The target is a bacterial protein of the DsbA family, whose members typically help form disulfide bonds in other proteins. The site spans a helical face with both nonpolar and polar side chains, along with several neighbouring loops. The binder is a nanobody (VHH).

Target sequence: MSKLRVPVGPHDHIRGPANAAVTLVEYGDYQCPYCAAAHPVVRMLEGRYSSVLRLVYRHFPLVEVHPFAVIAAETAEYAGENGRFWEMHDAIFANNHRLSPQLLFALAGTLGLSQLGLRDSIEHSRHADKIQSDFMGGVRSGVNGTPTFFINGQRHDGGFNLPEMSAAVDDALQTVAPAH

Starting nanobody: QVQLVESGGGLVQAGGSLRLSCAASGSTSGFSIMGWYRQAPGKQRELVAAIVSVRWTAYADSVKGRFTISRGNAKNTVYLQMNSLSVEDTAVYYCAANRFTPGRPGERRDEFAYWGQGTQVTVSS

Structure prediction before any mutation:
Amino acid sequence: MSKLRVPVGPHDHIRGPANAAVTLVEYGDYQCPYCAAAHPVVRMLEGRYSSVLRLVYRHFPLVEVHPFAVIAAETAEYAGENGRFWEMHDAIFANNHRLSPQLLFALAGTLGLSQLGLRDSIEHSRHADKIQSDFMGGVRSGVNGTPTFFINGQRHDGGFNLPEMSAAVDDALQTVAPAH
Amino acid sequence: QVQLVESGGGLVQAGGSLRLSCAASGSTSGFSIMGWYRQAPGKQRELVAAIVSVRWTAYADSVKGRFTISRGNAKNTVYLQMNSLSVEDTAVYYCAANRFTPGRPGERRDEFAYWGQGTQVTVSS
Repeated sequence: MSKLRVPVGPHDHIRGPANAAVTLVEYGDYQCPYCAAAHPVVRMLEGRYSSVLRLVYRHFPLVEVHPFAVIAAETAEYAGENGRFWEMHDAIFANNHRLSPQLLFALAGTLGLSQLGLRDSIEHSRHADKIQSDFMGGVRSGVNGTPTFFINGQRHDGGFNLPEMSAAVDDALQTVAPAH
Repeated sequence: QVQLVESGGGLVQAGGSLRLSCAASGSTSGFSIMGWYRQAPGKQRELVAAIVSVRWTAYADSVKGRFTISRGNAKNTVYLQMNSLSVEDTAVYYCAANRFTPGRPGERRDEFAYWGQGTQVTVSS
């Protein structure tokens, strides 16, 4: 069973309690319809386990099949420079079915981000190193498609529906916290 | 249908070098990623190196600086140049390849979809 090989660190995008008992790492692709389908389930997990779960998102763009996956990842990283990573992350997945460069610029504008700055970021591939590092770290960890989830470092091999993922989170909570 | 065939293994003295090759047959399409795994006796199979392109590579920490992965022009061939070999590098080396695809809900995914039969590398002290 594959384990996470890249520890969560200071360069990761993290949402949830800093000292969460459960860390959910997602390797995802913004143009992937399965990642978009999983997104509401992840949001429900964040709500259900809000005091004990944190989400980490890492890029795994399927570059040969999804022509907009890298530009979407760049857009989320650009938003992150302005403290808006998670707002952009959620907005991109909510609009997965109509993803395009024009949509990404429109979302940046809606979040109050400079569209000229976004164009510059994309044209100069300013976040390419972060995106490539996430991708190759996923490969080292056994990621071979999207979405792939790790729960406290263990790959989740079950489905990414709410019952199965909730059961996996509950199992991780029992392992980590002997008293609470 | 698709077969990965490794070559270039063998016996080598510690400090020596070997170059492994892997070619896919039965496919005209390139792979998204190709790589090398190894399995020493009594140990689990581990990733040695993987490559998407010249700038998109990953290496196990134990081989960084000693091993170099590269790809042929048609993206159906991968090479592993192994320098400064030690006894700890003795293993069966497996070529692996994948065309990464979106997952289906509930589907479990293996690390790589295509595997070779393996080639033995033995490093004598």

Every structure and binding outcome here is computed, and none is measured. Residues are numbered sequentially along each chain, not by an antibody scheme.

In the starting model, the nanobody's CDR2 lies against the target helix bearing Gln132, Phe135 and Met136, while CDR3 reaches across target Tyr34, Leu62 and the loop around Thr146. Each candidate is built on the reference, meaning the best design so far, and compared with it. Mutations always refer to the nanobody.

The first candidate is Pro105→Ile/Arg108→Lys, in CDR3. Pro105 rests on target Phe160, and Arg108 grazes target Asp157. For binding to the target, the pair is predicted to be detrimental. The model finds no reliable placement for this variant, so there are no new contacts to read. Losing the proline ring may loosen the loop, but the two mutations cannot be separated.

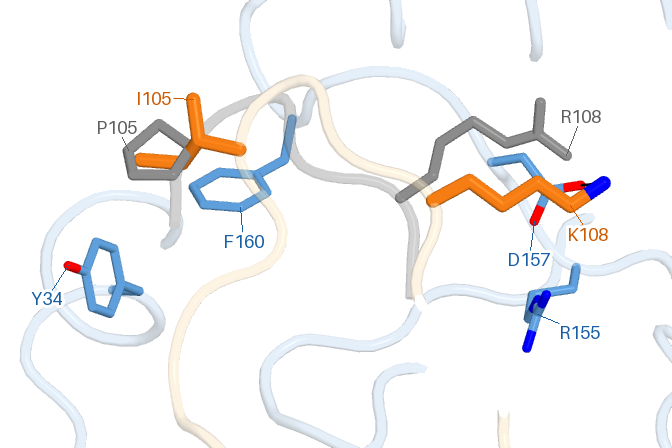
Arg108→Lys and Pro105→Ile near target Tyr34, Arg155, Asp157 and Phe160, with old side chains in gray, new ones in orange and target residues in blue. These views use one predicted model apiece and draw its polar contacts as dashes; the description keeps to bonds found in a majority of the models.

Trp56→His/Arg108→Thr changes the same arginine and a CDR2 tryptophan that lies against target Gln132 and Phe135. One would expect this variant to bind more weakly than the reference. Its position on the target is uncertain. Histidine offers the helix a smaller, more polar ring, a plausible cost, though the threonine may also contribute.

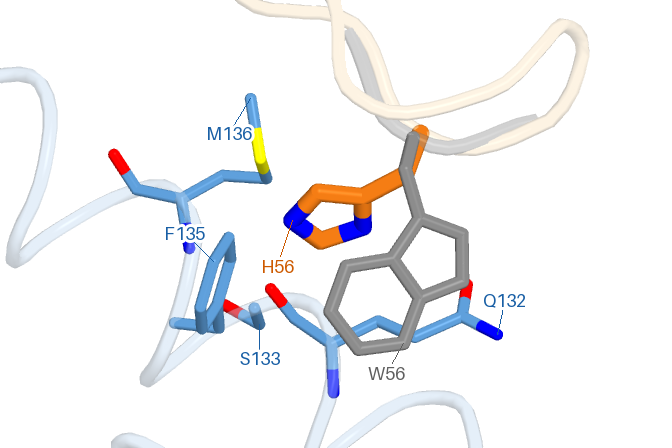
Trp56→His, laid onto the reference pose, with target Gln132, Ser133, Phe135 and Met136.

Ala58→Asp replaces a small CDR2 side chain touching target Met136. When it is introduced, predicted binding holds steady, and the reference is unchanged. The aspartate keeps that contact and forms a salt bridge with target Arg140. The backbone of binder Thr57 gains a hydrogen bond to target Gln132, while that of binder Asp110 loses its bond to target Asn144. The gains and losses may roughly cancel.

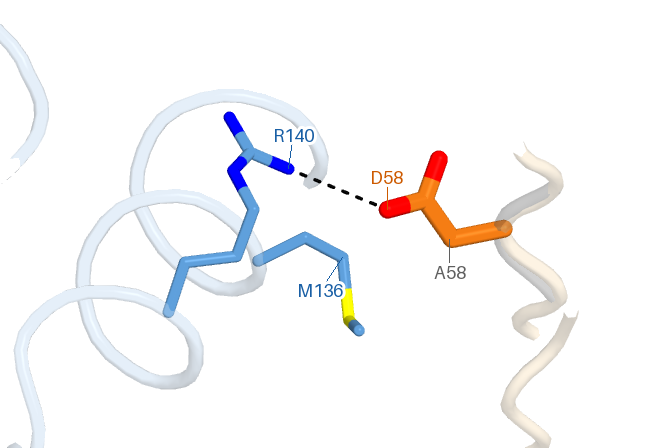
Ala58→Asp with target Met136 and Arg140, the old binder laid onto the new pose.

Gly106→Tyr/Arg108→Phe/Glu111→Lys alters CDR3. Gly106 has no lasting contact, Arg108 skims target Asp157, and Glu111 sits against target Gly142. The computed verdict is strongly detrimental. No dependable complex emerges, so it is unclear whether the aromatic bulk, the altered charges or both are responsible.

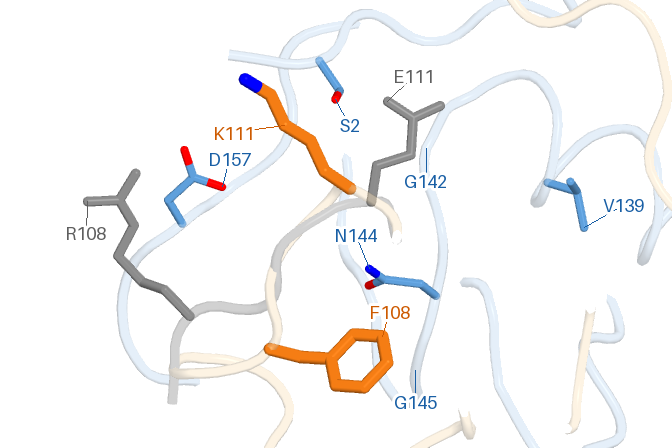
Arg108→Phe and Glu111→Lys with target Ser2, Val139, Gly142, Asn144, Gly145 and Asp157.

Gly106→Tyr now comes alone, at a position without a steady partner on the target. The mutation is predicted to be detrimental to binding, and again the nanobody cannot be placed with confidence. The loop may need glycine's small size or backbone freedom. The loss is smaller than in the previous candidate, suggesting that the changes at 108 and 111 together add harm there.

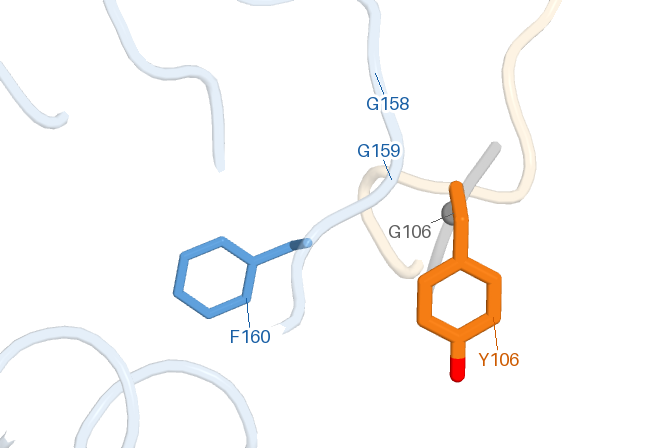
Gly106→Tyr beside target Gly158, Gly159 and Phe160.

Val52→Thr/Glu111→Arg changes a CDR2 valine touching target Phe135 and the CDR3 glutamate beside target Gly142. One would expect this variant to bind more tightly, and it becomes the reference. Thr52, similar in shape to valine, contacts both Phe135 and Met136 of the target. Arg111 stays against Gly142 and hydrogen-bonds to the target backbone at Val139 and Arg140, while binder Ser53 gains a hydrogen bond to target Glu64. Either mutation could account for the gain.

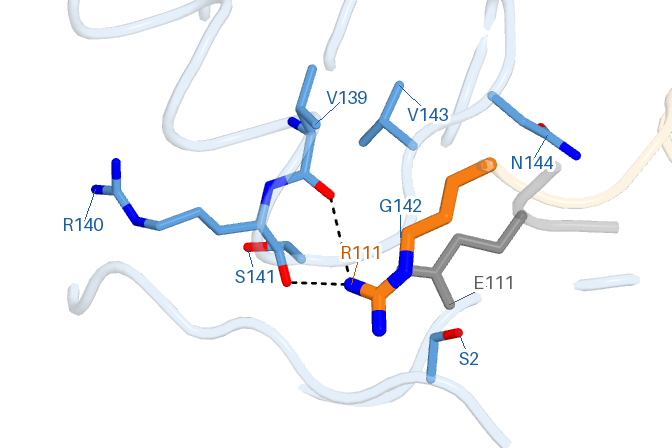
Glu111→Arg with target Ser2 and the stretch from Val139 to Asn144.

Next is Ser32→Tyr/Thr57→Tyr. Ser32, in CDR1, hydrogen-bonds to target Glu64, and Thr57, in CDR2, only brushes target Gln132 and Met136. With both introduced, predicted binding declines sharply. Tyr32 reaches target Phe60, Leu62, Glu64 and Asn144, and the Tyr57 backbone bonds to Gln132. However, the nanobody shifts: its Phe100 leaves target Phe135 and Val139, and its Thr52 leaves Met136. The added bulk seems to make new contacts at the expense of more valuable nonpolar ones on the helix.

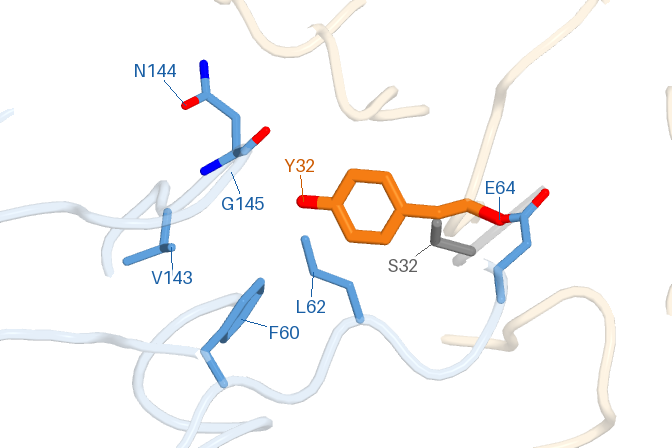
Ser32→Tyr among target Phe60, Leu62, Glu64, Val143, Asn144 and Gly145.

Arg104→Pro replaces a CDR3 arginine that, in this reference, has only glancing contact with target Tyr34 and Phe160. The computed verdict is inconsequential, and the reference stands. Pro104 settles against Tyr34, while binder Arg111 loses contact with target Gly142. The long, charged side chain at 104 appears dispensable.

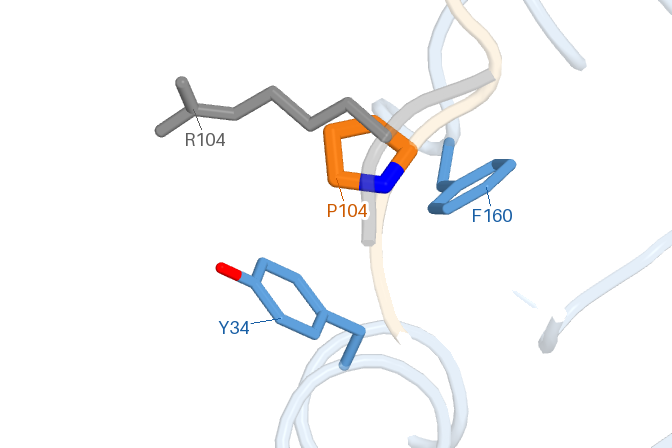
Arg104→Pro with target Tyr34 and Phe160.

Phe31→Leu/Ala58→Asp/Arg104→Pro spans all three CDRs. Phe31 grazes target Glu64, Ala58 touches Met136, and Arg104 skims Tyr34 and Phe160. For binding to the target, the combination is predicted to be beneficial, and all three mutations enter the reference. Leu31 remains marginal, Asp58 forms a salt bridge with target Arg140, and Pro104 lies on Tyr34. Binder Arg111 gives up its contacts with target Arg140 and Gly142. The mutations at 58 and 104 are each neutral when tried alone, so the gain may come from Leu31 or from small effects adding up. The contacts do not settle which.

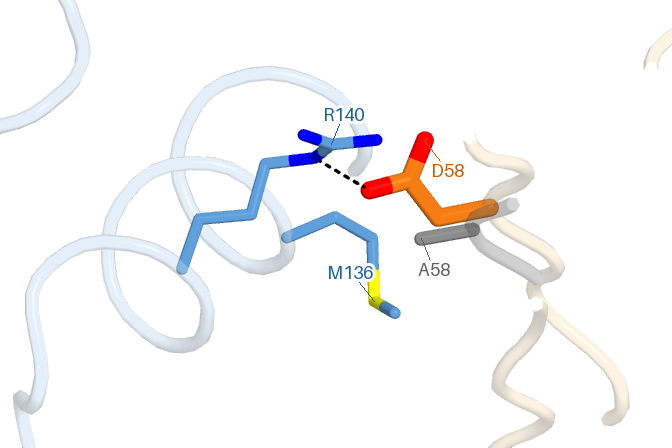
Ala58→Asp beside target Met136 and Arg140.

Asn98→Gln/Pro102→Phe enlarges two CDR3 residues. Asn98 just reaches target Asn144, and Pro102 nestles among target Tyr34, Leu62 and His66. One would expect this variant to bind more weakly than the reference. Gln98 remains peripheral, while Phe102 keeps the proline's partners and adds target Cys32, Pro33 and Val65. A wider footprint need not be a better fit: proline's compact, rigid ring may suit this spot, although the glutamine could share the blame.

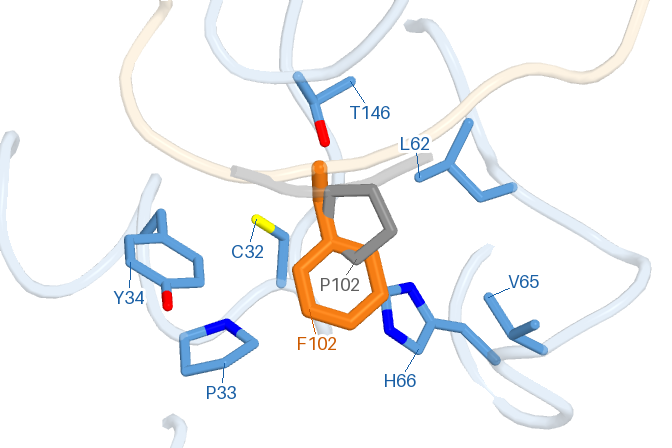
Pro102→Phe among target Cys32, Pro33, Tyr34, Leu62, Val65, His66 and Thr146.

Thr52→Trp/Arg108→Ser/Arg109→Ser follows. Thr52 contacts target Phe135 and Met136. In this reference, Arg108 lies along target Asn144 and Gly145, hydrogen-bonding to them and to Pro147 and Thr148, and the Arg109 backbone bonds to Asn144. When these mutations are introduced, predicted binding falls steeply, and no trustworthy pose remains. Tryptophan may crowd the helix, and serine is probably too short to reproduce the Arg108 network, but neither effect is isolated.

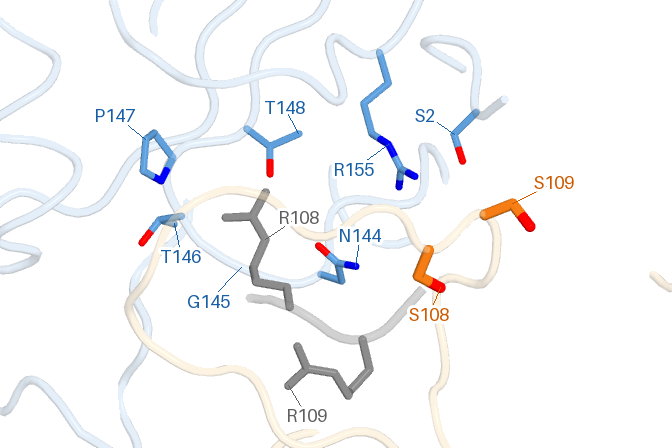
Arg108→Ser and Arg109→Ser, laid onto the reference pose, with target Ser2, Asn144 through Thr148, and Arg155.

Pro105→Gly/Arg111→Glu removes a proline now resting on target Asp157 and restores glutamate at 111, where the arginine no longer holds a steady contact. The computed verdict is beneficial, and both are carried forward. Gly105 has no persistent partner, and Glu111 only grazes target Asn144. Elsewhere, binder Val54 meets target Val63, binder Asn98 hydrogen-bonds to Asn144, and the binder backbone at Arg109 bonds to target Arg155, though Arg108 loses some packing. The benefit is probably indirect, perhaps from CDR3 settling differently.

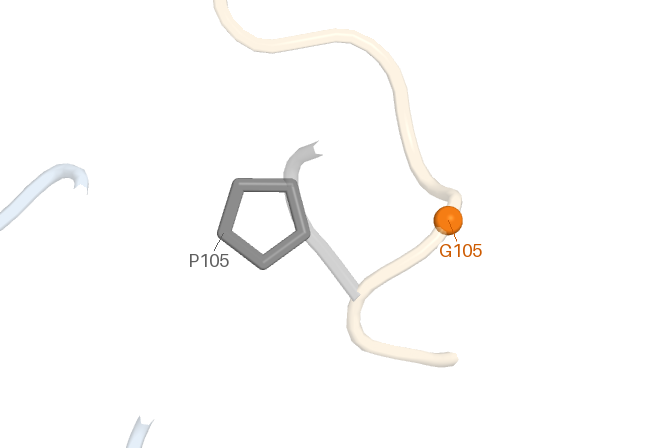
Pro105→Gly, the old binder laid onto the new pose, with no target residue close enough to draw.

Phe112→Trp enlarges a CDR3 aromatic residue that leans on target Val139. The mutation is predicted to be beneficial for binding and joins the reference. Trp112 itself hardly reaches Val139, so direct contact does not explain the result. Binder Ser53 now presses against target Glu64, binder Pro102 reaches target Cys32, and binder Gly106 pairs its backbone with target Gly158. Other contacts lapse, including the hydrogen bonds just gained by Asn98 and Arg109. The larger ring may support a more favorable loop shape.

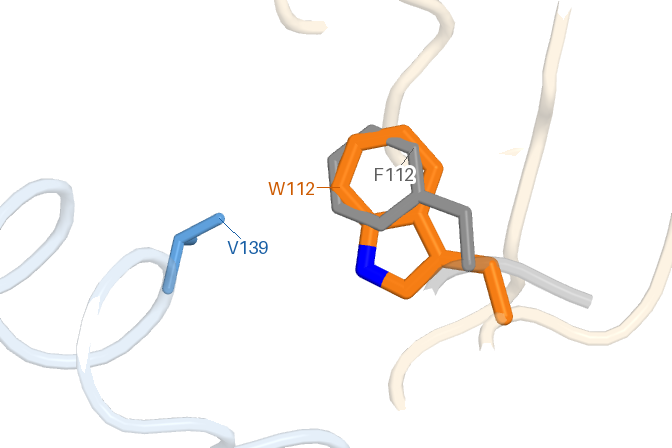
Phe112→Trp beside target Val139.

Trp56→Pro/Pro102→Ser changes the tryptophan covering target Pro61, Gln132 and Phe135 and the proline among target Cys32, Tyr34, Leu62 and His66. One would expect this variant to bind far more weakly than the reference. Pro56 merely skims Gln132, and Ser102 retains only Cys32. New contacts elsewhere, such as binder Ile33 on target Met136, apparently cannot make up for losing ring packing on two separate patches.

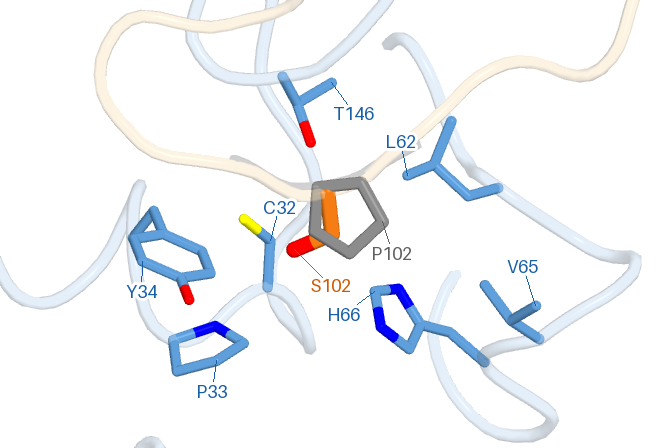
Pro102→Ser among target Cys32, Pro33, Tyr34, Leu62, Val65, His66 and Thr146.

Trp56→Leu/Gly103→Tyr changes that tryptophan again, along with a CDR3 glycine whose backbone pairs with target Thr146. When the two are introduced, modelled binding declines. Leu56 keeps target Gln132 but loses Pro61 and Phe135. Tyr103 preserves the backbone bond and touches target Gly145, while neighbouring binder Pro102 loses target Cys32 and His66. Thinner cover on the helix and crowding in CDR3 are both plausible causes.

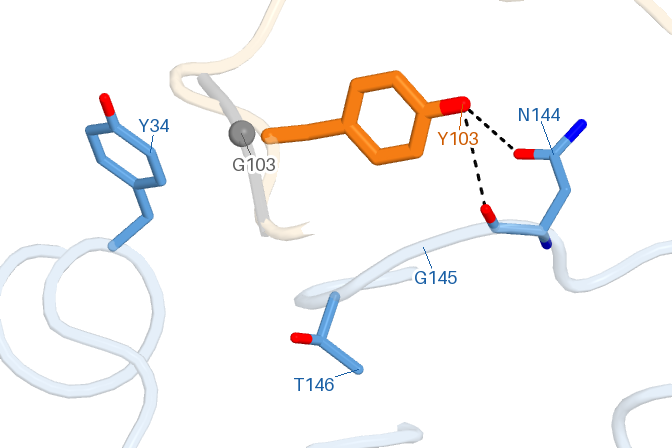
Gly103→Tyr with target Tyr34, Asn144, Gly145 and Thr146.

Thr101→Ala/Pro102→Asn/Arg108→Ser lies within CDR3. The Thr101 backbone pairs with target Thr146, Pro102 occupies the patch around target Tyr34, and Arg108 engages target Gly145, Pro147 and Arg155. The computed verdict is detrimental. Ala101 keeps its backbone bond and adds another to target Asn144, but Asn102 and Ser108 make only faint contact. Binder Ser32 and Gly106 also lose their hydrogen bonds to target Glu64 and Gly158, respectively. This points toward positions 102 and 108 without distinguishing between them.

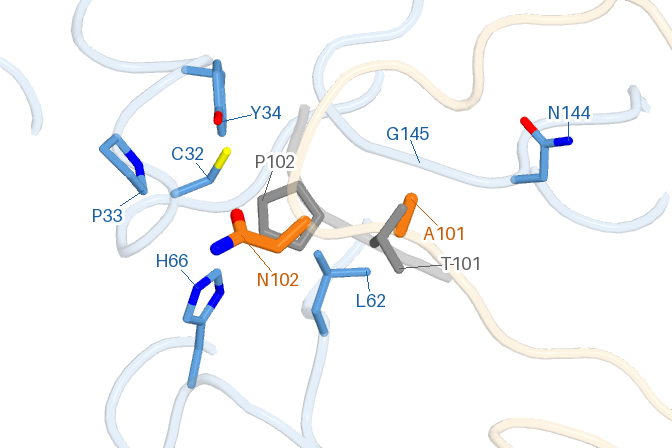
Pro102→Asn and Thr101→Ala with target Cys32, Pro33, Tyr34, Leu62, His66, Asn144 and Gly145.

Gly105→Gln adds a side chain where CDR3 lightly brushes target Gly158, Gly159 and Phe160. For binding to the target, the mutation is predicted to be neutral, and glycine stays. Gln105 only grazes target Asn144, and some nearby contacts lapse, including the backbone bond between binder Gly106 and target Gly158. The position seems to tolerate a flexible polar residue, and that bond is probably not decisive.

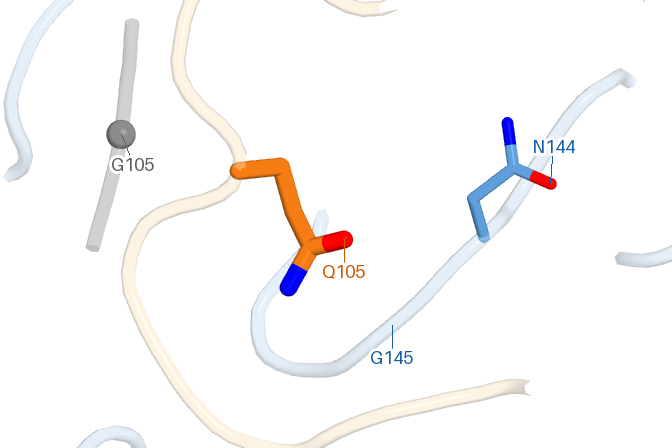
Gly105→Gln with target Asn144 and Gly145, the old binder laid onto the new pose.

The best design overall is the reference reached with Phe112→Trp, which is predicted to bind far better than the start and has a confidently modelled interface. It carries Phe31→Leu/Val52→Thr/Ala58→Asp/Arg104→Pro/Pro105→Gly/Phe112→Trp, with position 111 back at its original glutamate.

Final nanobody: QVQLVESGGGLVQAGGSLRLSCAASGSTSGLSIMGWYRQAPGKQRELVAAITSVRWTDYADSVKGRFTISRGNAKNTVYLQMNSLSVEDTAVYYCAANRFTPGPGGERRDEWAYWGQGTQVTVSS

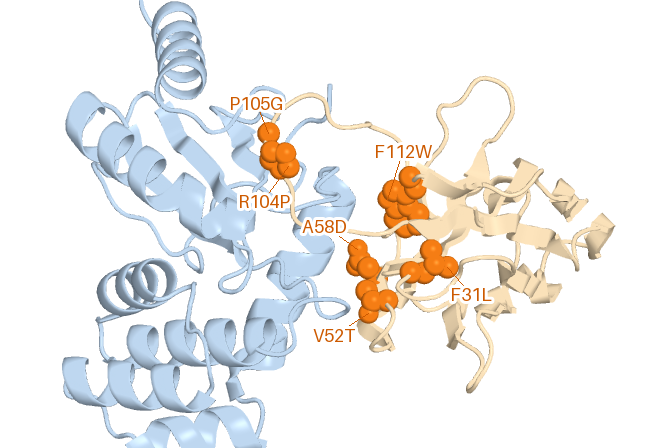
The whole final complex, with the target in pale blue, the binder in pale orange and side chains that differ from the start as orange spheres.

On the target helix, the predictions favor aromatic cover around Phe135, supplied by binder Trp56 and Phe100, with a compact residue such as threonine at 52. Every candidate replacing Trp56 fares worse, though always alongside another mutation, and the case for Phe100 rests on its contacts. Short polar side chains complete this region: binder Asp58 pairs with target Arg140, a neutral change by itself, and binder Ser32 and Ser53 hydrogen-bond to target Glu64.

Along the target loops, the predictions favor a CDR3 that fits by shape and backbone pairing. Binder Pro102 fills the patch formed by target Cys32, Tyr34, Leu62 and His66, with Pro104 alongside. The backbones of binder Thr101 and Gly103 pair with target Thr146, those of Gly106 and Glu107 pair with the target around Asp157, and the long binder Arg108 reaches the backbone of target Pro147. Glycine or glutamine serves at 105, and tryptophan is preferred to phenylalanine at 112 despite little direct contact.

The predictions argue against tyrosine at binder position 106. With less certainty, because the mutations come in groups, they also disfavor bulky aromatics at 32, 52 and 103, smaller residues at 56, and replacement of Pro102 or Arg108. An added contact is worth judging by whether the existing packing and loop shape survive it.